# A nanobody against a Stage 0 sporulation protein A homolog

The target was a Stage 0 sporulation protein A homolog from the Terrabacteria group. The site was a mostly helical surface where hydrophobic side chains lay among polar and charged ones.

Target sequence: MFTIMIIDDNEQLQIEIGNLLIANRYNIIKPKEFNNISKLIKEENPDLILLDINLPQDDGFKICTEVRSFSKVPIIFITSRNTNIDELMAITLGGDDFITKPYNTQILLARINSILKRAYPDDKNMDVVEHNDLKLNILSSTIEHNGNVCELTKNELKILHYMLMNKGKIVSRVDIMEHLWDSSLFVNDNTLTVNITRIRTKIEEIGVSDFIKTKRGQGYII

Starting nanobody: QVQLQESGGGLVQAGGSLRLSCAASGSLPGIIVMGWYRQAPGKEREFVAAISTQGRTIYADSVKGRFTISRDNAKNTVYLQMNSLKPEDTAVYYCAVYIFGDGLQEYWGQGTQVTVSS

Backbone model:
């Protein structure tokens, strides 16, 4: 299980990102003090760092260059600074990616996963989610059962992945649509019904029956 | 101490081309980004283009496809090739150099005038 350090002086944002990452099977470290970050990074040895440029007593560019004097640990900048120069400087100084606030949660997760896969290729593949012998591959947008493979559309992938993240819990239609809105996939109630039907058909085609159960008046459960 | 010398400005007819250059000299412990800004009379200074030591480039939307930035790391020189020039490109063009030493430091040239006649 990878450990991600979140270096941002906005406590509410640290909590929001932390909860997102915990829900996606990461350990998190949330520093409260920023004046000795390089020492903390050496002591905690995180697998990836999320770093804001604007910090109260230091800047993220300086922290990045200090870290690069002793570590190749992946660094993703997440910041309100949105100039073309800020992004170019971040990457040039040794950052691995640059994401402007407000961020899309699914894009953030995909970029973290992509960077971790490249940096630590001997670790388990983090882009596969499994439940009841159904395997979802997030990067290839495929489902698999007993060697049978089927492709999913972008909407179908996001819907099924959300259900898998909430396995054993009822997810409402509103929750699913709000999750898609966060991913810039604008799906109304009628389109949601069509997509769920298509997902059910595709899951049955590869040999898994009754994977998505309807809880009338409440939503869906897997 | 860093000194920036711009050159290549001047008067050109619309549709024409100019090539700006900016040579950085002095104590240069690590230039990480070089770029260009411009300022037309009565307007705020605006970003034009920048290039990193590794050759990554960024452009303002208003100049994409017409301007090309390049650099010679051995000479600490940045170039701006300006093609298909328009009267609205008329401005003083400033070289900017970004150096990381004890922190991020920004240096500006004195500017070179570009005038595009209709």
């Amino acid at each position: 299980m990878f450990t991600i350090m979140i270096i941002d002086d906005n406590e509410q944002l640290q909590i929001e990102i932390g909860n997102l990452l915990i829900a996606n099977r990461y350990n998190i470290i949330k520093p409260k003090e920023f004046n000795n970050i390089s020492k903390l990074i050496k002591e905690e040895n995180p697998d990836l760092i999320l770093l804001d440029i604007n910090l109260p007593q230091d800047d993220g560019f300086k922290i990045c260059t200090e870290v690069r004097s002793f570590s190749k640990v992946p660094i993703i900048f997440i910041t309100s600074r949105n100039t073309n120069i800020d992004e170019l400087m971040a990457i040039t100084l040794g950052g691995d990616d640059f994401i402007t606030k407000p961020y899309n949660t699914q894009i953030l997760l995909a970029r973290i996963n992509s960077i971790l896969k490249r940096a630590y290729p001997d670790d388990k593949n983090m882009d596969v989610v499994e439940h009841n012998d159904l395997k979802l591959n997030i990067l290839s947008s495929t489902i698999e059962h007993n060697g049978n493979v089927c492709e999913l559309t972008k909407n179908e992938l996001k819907i099924l992945h959300y259900m898998l993240m909430n396995k054993g819990k009822i997810v409402s239609r509103v929750d699913i649509m709000e999750h898609l809105w966060d991913s810039s996939l604008f799906v109304n109630d009628n389109t949601l019904t069509v997509n769920i039907t298509r997902i059910r058909t595709k899951i049955e085609e590869i040999g898994v029956s009754d994977f998505i159960k309807t809880k009338r008046g409440q939503g869906y459960i897997i | 101490q860093v000194q920036l010398q711009e050159s290549g400005g001047g008067l050109v007819q619309a549709g024409g081309s100019l090539r700006l250059s900016c040579a950085a000299s002095g104590s240069l412990p690590g230039i990480i980004v070089m770029g260009w800004y411009r300022q037309a009379p009565g307007k705020e200074r605006e970003f034009v283009a920048a290039i990193s030591t590794q050759g990554r480039t960024i452009y303002a939307d208003s100049v994409k496809g017409r301007f090309t930035i390049s650099r010679d790391n051995a000479k600490n020189t940045v170039y701006l090739q300006m093609n298909s020039l328009k009267p609205e490109d008329t401005a003083v063009y400033y070289c900017a150099v970004y150096i990381f030493g004890d922190g991020l430091q920004e240096y500006w040239g004195q500017g070179t005038q570009v005038t595009v006649s209709s």

Residues are numbered sequentially along each chain, without an antibody numbering scheme. All the structures were predicted and all the outcomes calculated from their interfaces; nothing was measured.

On the target, one helical stretch supplied Asn84, Ile85, Asp86, Glu87, Leu88, Met89, Ile91, Thr92 and Leu93. Another supplied Phe61, Lys62 and Thr65, while Asp59 and Arg81 lay in loops. Each design was made from the best one so far, called the template, and compared with it.

## CDR1 and the helix around target Met89

Val33Ile, in CDR1, made predicted binding stronger. The valine had rested against target Leu88 and Met89, and isoleucine kept both while reaching target Ile85 as well, although the neighbouring binder Ile32 lost its contact with target Leu93. Isoleucine has valine's beta branch and an extra carbon, which probably let it fill this hydrophobic patch more completely. This design became the template.

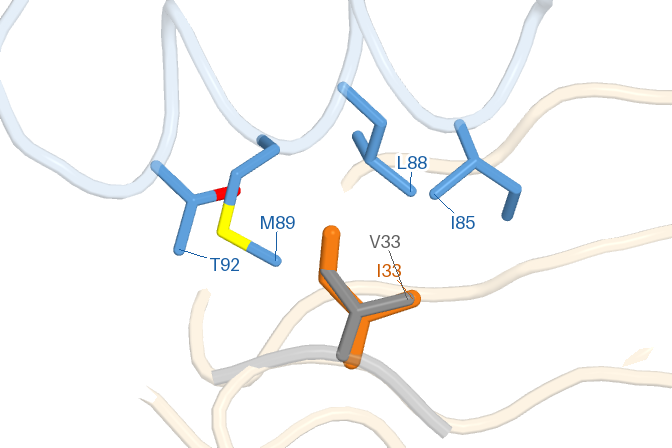
Val33Ile, with the old side chain in gray, the new one in orange, and target Ile85, Leu88, Met89 and Thr92 in blue. In every panel, a dashed line is a polar contact in that particular model; the text counts only contacts that most of the models share.

## CDR3 and target Phe61, Lys62 and Leu93

Asp102Gly, in CDR3, left predicted binding about the same. The aspartate had formed a salt bridge with target Lys62, whereas glycine had no consistent partner. A salt bridge often gains little more than it costs to strip water from the charges, which may be why this one was dispensable. The template kept Asp102.

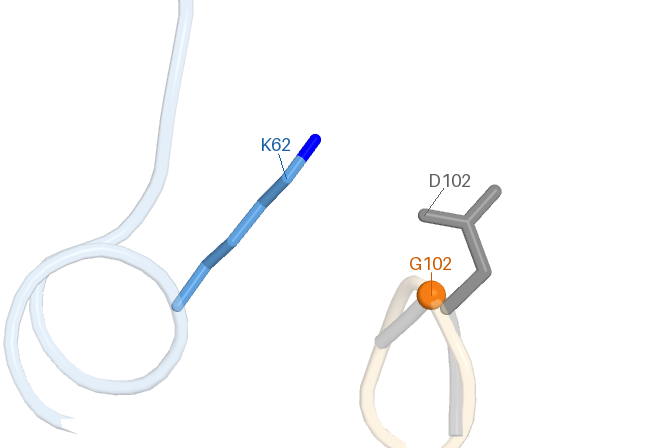
Asp102Gly, shown with target Lys62.

Phe100Leu, in the same loop, was computed to be favorable. The ring had lain against target Phe61, Lys62, Thr65 and Leu93, and leucine retained all but Thr65. With no new partner, the contacts alone did not explain the gain; perhaps the smaller, more adaptable side chain fitted more comfortably than a rigid ring. Leu100 was carried forward.

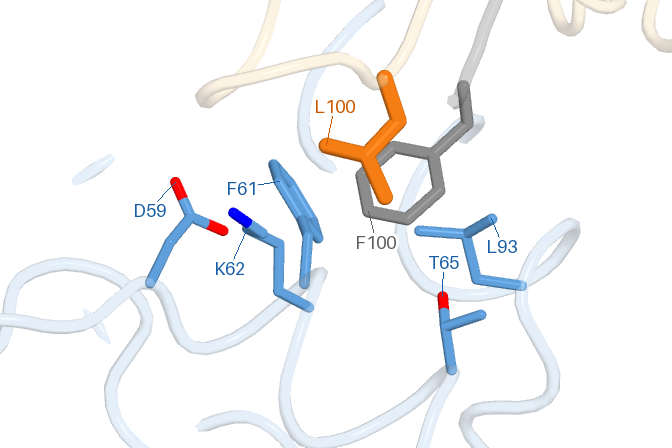
Phe100Leu, shown with target Asp59, Phe61, Lys62, Thr65 and Leu93.

With Leu100Ser, predicted binding was far weaker. The leucine's contacts with target Phe61, Lys62 and Leu93 disappeared, and serine only grazed target Thr65. A short hydroxyl side chain presumably had neither the reach nor the nonpolar surface to cover that patch, and the template kept its leucine.

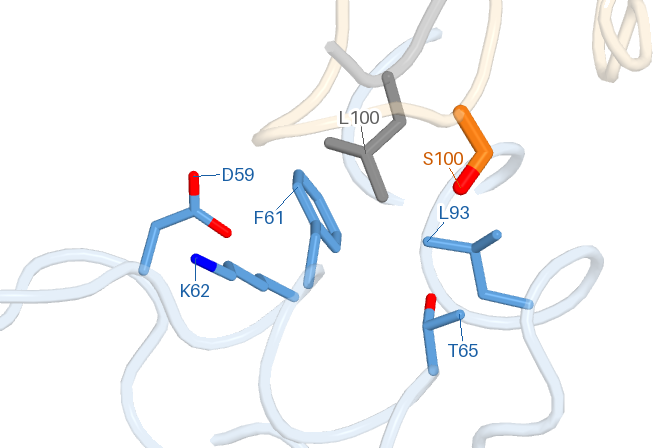
Leu100Ser, shown with target Phe61, Lys62, Thr65 and Leu93.

Leu100Gln ranked worse than the template. Glutamine reached toward the leucine's partners, target Phe61, Lys62 and Leu93, as well as Thr65, but met them only lightly. Elsewhere, binder Phe47 gained contact with target Ile85 and binder Tyr98 with target Met89, while binder Ile33 lost target Ile85. Length alone was apparently insufficient, a polar amide being a poor match for hydrophobic neighbours. The edit was dropped.

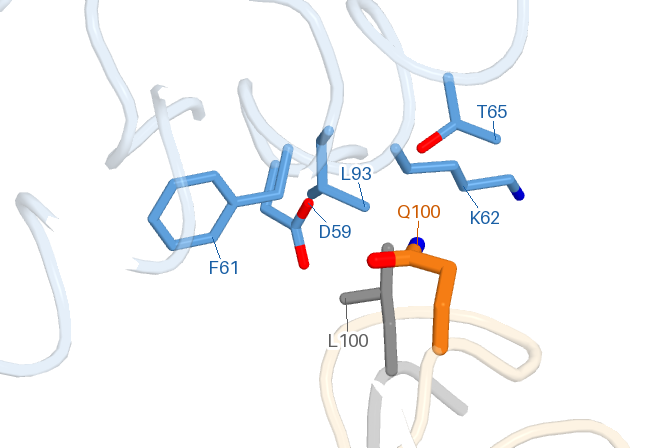
Leu100Gln, shown with target Phe61, Lys62, Thr65 and Leu93.

## CDR2 and the surface around target Leu88

Ile58Met, in CDR2, made no appreciable difference to the ranking. Isoleucine had sat against target Asn84 and Leu88, and the longer methionine added target Glu87. Touching a charged residue probably buried little additional hydrophobic surface. The template stayed as it was.

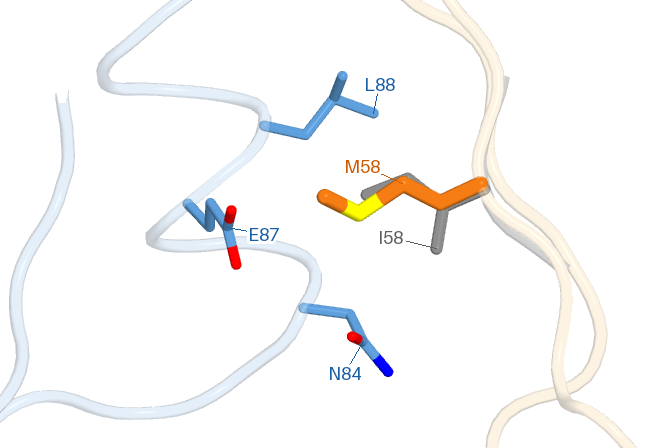
Ile58Met, shown with target Asn84, Glu87 and Leu88.

Arg56Ile, also in CDR2, was predicted to boost binding. Arginine had leaned on target Leu88 and Ile91. Isoleucine touched only Leu88, but binder Ser52 now made a hydrogen bond to target Thr92. The gain may have come from removing a long, charged side chain that had no salt bridge to offer on this hydrophobic surface, from the new hydrogen bond, or from both. Ile56 joined the template.

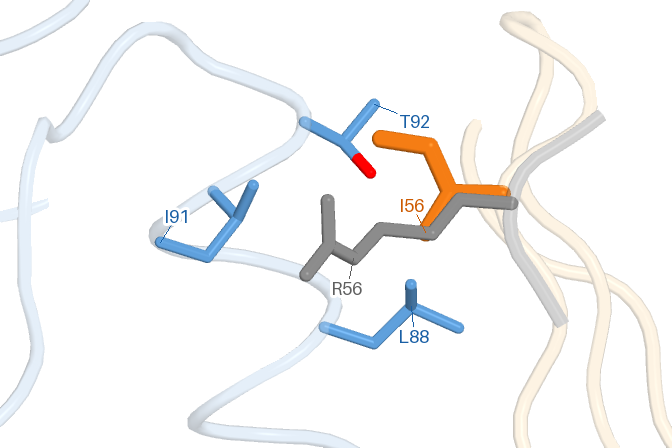
Arg56Ile, shown with target Leu88, Ile91 and Thr92.

Ile58Met came up again, now with Ile56 in place, and predicted binding was again essentially unchanged. As before, methionine added target Glu87 to the isoleucine's contacts with Asn84 and Leu88. The altered neighbour had evidently not made that reach more valuable, and the edit was not taken up.

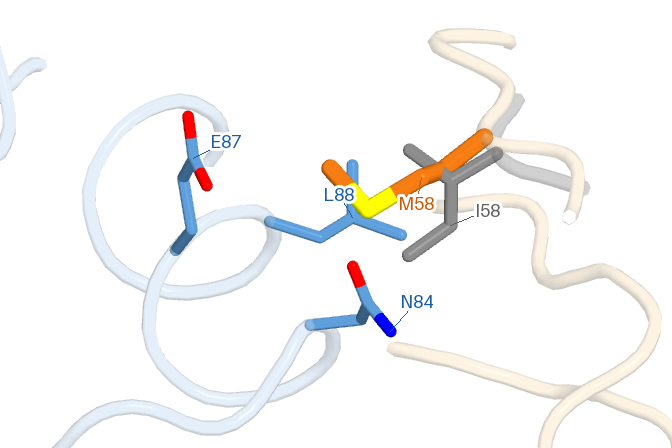
Ile58Met, drawn beside target Asn84, Glu87 and Leu88.

## CDR3 and target Met89

Leu104Gly, in CDR3, was predicted to diminish binding. Leucine had covered part of target Met89, while glycine merely brushed target Phe61. Binder Asp102 and Gly103 gained backbone hydrogen bonds to target Asp59, and binder Ile32 regained target Leu93, but these did not make up the loss. The likely costs were the missing hydrophobic contact and more flexibility in a loop already rich in glycine. Leu104 stayed.

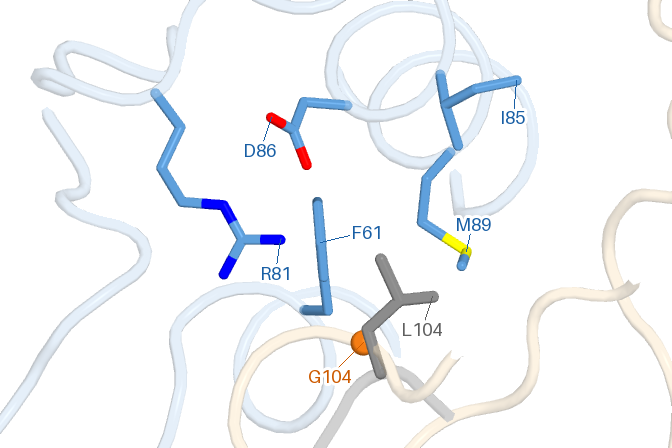
Leu104Gly, shown with target Phe61, Arg81, Ile85, Asp86 and Met89.

## CDR2 along the helix from target Asn84 to Thr92

A design combining Thr53Asn, Gln54Lys and Ile58Met, all in CDR2, ranked better. Binder Asn53 had the same glancing contact with target Thr92 as the threonine before it. Binder Lys54, like the glutamine, lay against target Thr92 and hydrogen-bonded to its backbone. Binder Met58 once more added target Glu87 to Asn84 and Leu88.

These contacts offered no clear explanation. Methionine had been neutral on its own, which hinted at the other edits or at the combination, but no single edit could be credited. All three entered the template.

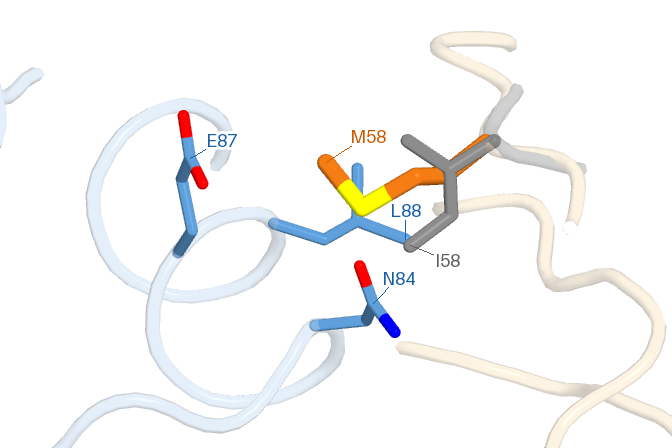
Ile58Met from the combined design, shown with target Asn84, Glu87 and Leu88.

## CDR3 and CDR1 across both helices

Leu100Pro, in CDR3, was computed to be unfavorable. In this template the leucine contacted target Phe61 and Leu93. Proline gave up both for target Met89, and binder Leu104 picked up target Phe61. Proline is nonpolar, but its ring folds back onto the backbone, so it probably lacked the reach and may also have distorted the loop. The template retained Leu100.

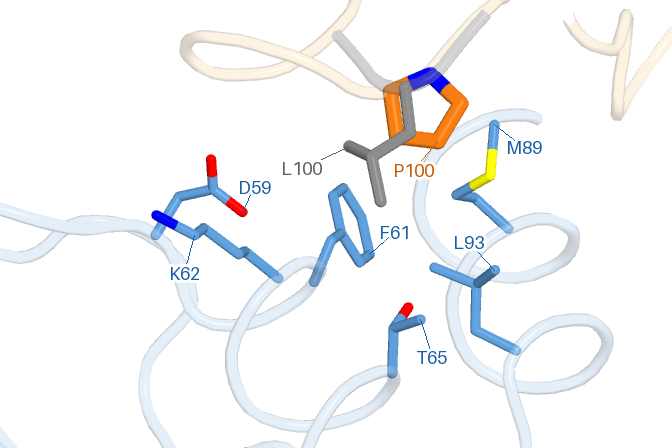
Leu100Pro, shown with target Phe61, Lys62, Thr65, Met89 and Leu93.

Ile32Tyr in CDR1, together with Tyr98Arg and Gly101Ala in CDR3, made predicted binding much weaker. Binder Ile32 had nestled against target Met89 and Thr92, but the bulkier tyrosine found no stable contact. Binder Arg98 kept the old tyrosine's contact with target Ile85 and formed a salt bridge with target Asp86, while also coming close to the like charge of target Arg81. Binder Ala101 lost the glycine's faint contact with target Lys62.

Around them, binder Ile31 gained target Leu93, binder Leu100 gained target Met89, and binder Ser52 lost target Leu88. Lost packing at position 32 and repulsion at position 98 were both plausible causes, but this design could not separate the edits. None was kept.

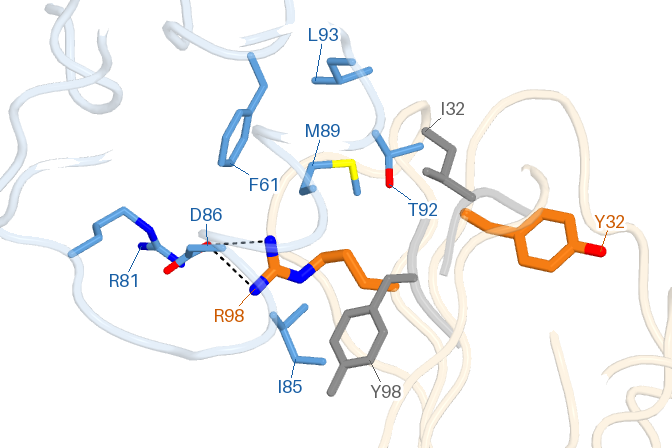
Tyr98Arg and Ile32Tyr, shown with target Arg81, Ile85, Asp86, Met89 and Thr92.

## CDR2 and target Asn84, Leu88 and Ile91

Met58Asn, in CDR2, ranked about level with the template. Methionine had spanned target Asn84, Glu87 and Leu88, whereas asparagine scarcely reached Asn84. Together with the neutral exchanges of isoleucine for methionine, this suggested that packing at position 58 contributed little, however convincing it looked. Met58 remained.

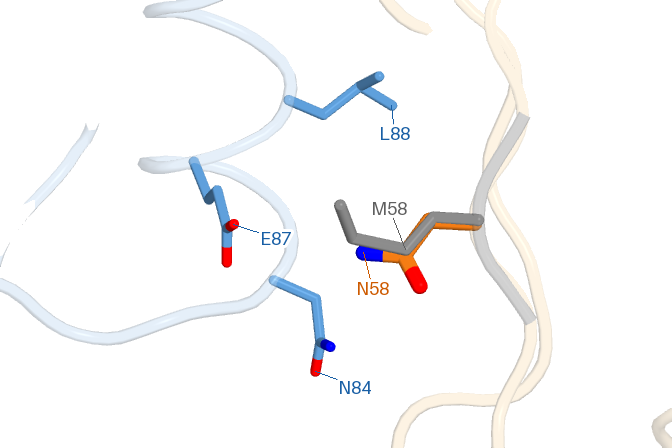
Met58Asn, shown with target Asn84, Glu87 and Leu88.

Predicted binding was weaker with Ile51Pro, at the start of CDR2. Old and new residues alike only skimmed target Leu88. Binder Ile56 even gained target Ile91, and binder Gly101 gained a backbone hydrogen bond to target Lys62, so the contacts did not account for the result. This position normally lies in a beta strand, where proline's restricted geometry and missing amide hydrogen could have disturbed the support for the loop. The template kept Ile51.

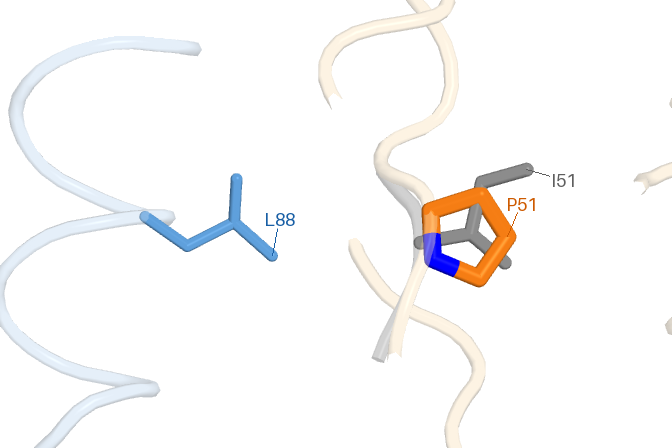
Ile51Pro, shown with target Leu88.

Ile56Tyr, further along CDR2, was computed to be roughly neutral. The isoleucine's contact with target Leu88 was exchanged for tyrosine contacts with target Ile91 and Thr92. One patch seemed to serve as well as the other, suggesting room here for uncharged side chains of quite different shapes. Ile56 stayed in the template.

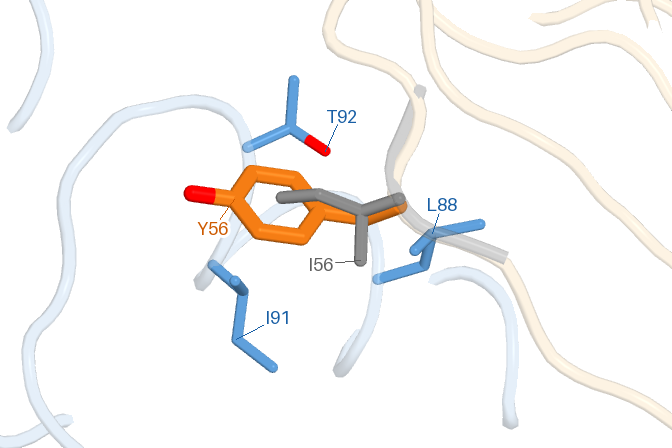
Ile56Tyr, shown with target Leu88, Ile91 and Thr92.

## CDR3 beside target Phe61

Leu100Phe, which restored the starting residue in CDR3, ranked worse. Leucine had bridged target Phe61 and Leu93, while phenylalanine touched Phe61 and Lys62 and missed Leu93. This agreed with the earlier edit in the opposite direction. Because phenylalanine had ranked lower then even while touching target Leu93, the preference probably reflected overall fit more than that particular contact. Leu100 was retained.

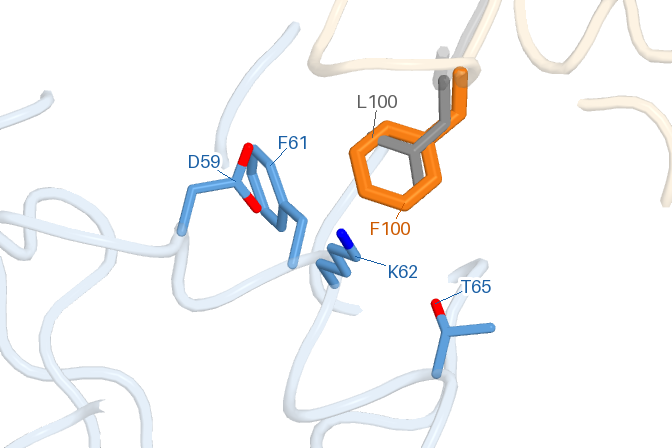
Leu100Phe, with the old binder laid onto the new pose, shown with target Asp59, Phe61, Lys62 and Thr65.

## The whole interface

The best design was the template that emerged from the combined CDR2 edits. It carried Val33Ile, Thr53Asn, Gln54Lys, Arg56Ile, Ile58Met and Phe100Leu, ranked far better than the starting nanobody, and had a confidently predicted interface.

Final nanobody: QVQLQESGGGLVQAGGSLRLSCAASGSLPGIIIMGWYRQAPGKEREFVAAISNKGITMYADSVKGRFTISRDNAKNTVYLQMNSLKPEDTAVYYCAVYILGDGLQEYWGQGTQVTVSS

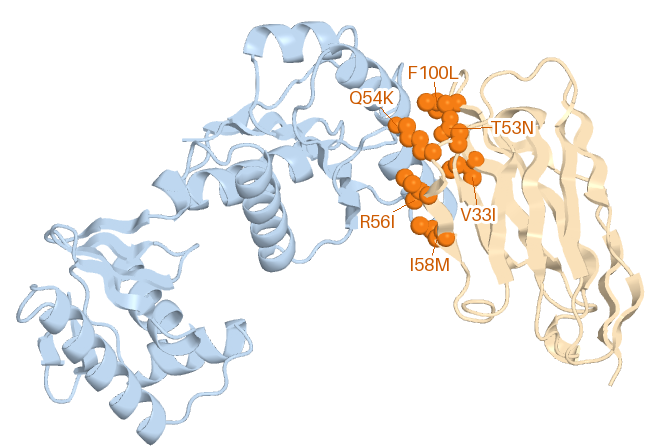
The whole final complex, with the target in pale blue, the binder in pale orange, and side chains that differ from the start as orange spheres.

The predictions favored a binder that covered the target's hydrophobic helical surface with medium-sized aliphatic side chains. The clearest preference was for leucine at binder position 100, against target Phe61 and Leu93, where phenylalanine, glutamine, proline and especially serine fell short. Isoleucine at position 33 spanned target Ile85, Leu88 and Met89, and leucine was preferred to glycine at position 104. At position 56, isoleucine was favored over arginine, and tyrosine did about as well as isoleucine.

Around this core, binder Ser52 and Lys54 hydrogen-bonded to target Thr92, and binder Ile32, Tyr98 and the framework residue Phe47 met target Met89, Ile85 and Asn84, respectively, although none of these binder positions was tested alone. Positions 58 and 102 tolerated the substitutions tried.

The predictions argued against polar side chains at position 100, proline at position 51 or 100, and the combination of Tyr32, Arg98 and Ala101. Extra hydrogen bonds or a new salt bridge did not rescue predicted binding in designs that also gave up hydrophobic packing at position 104 or 32.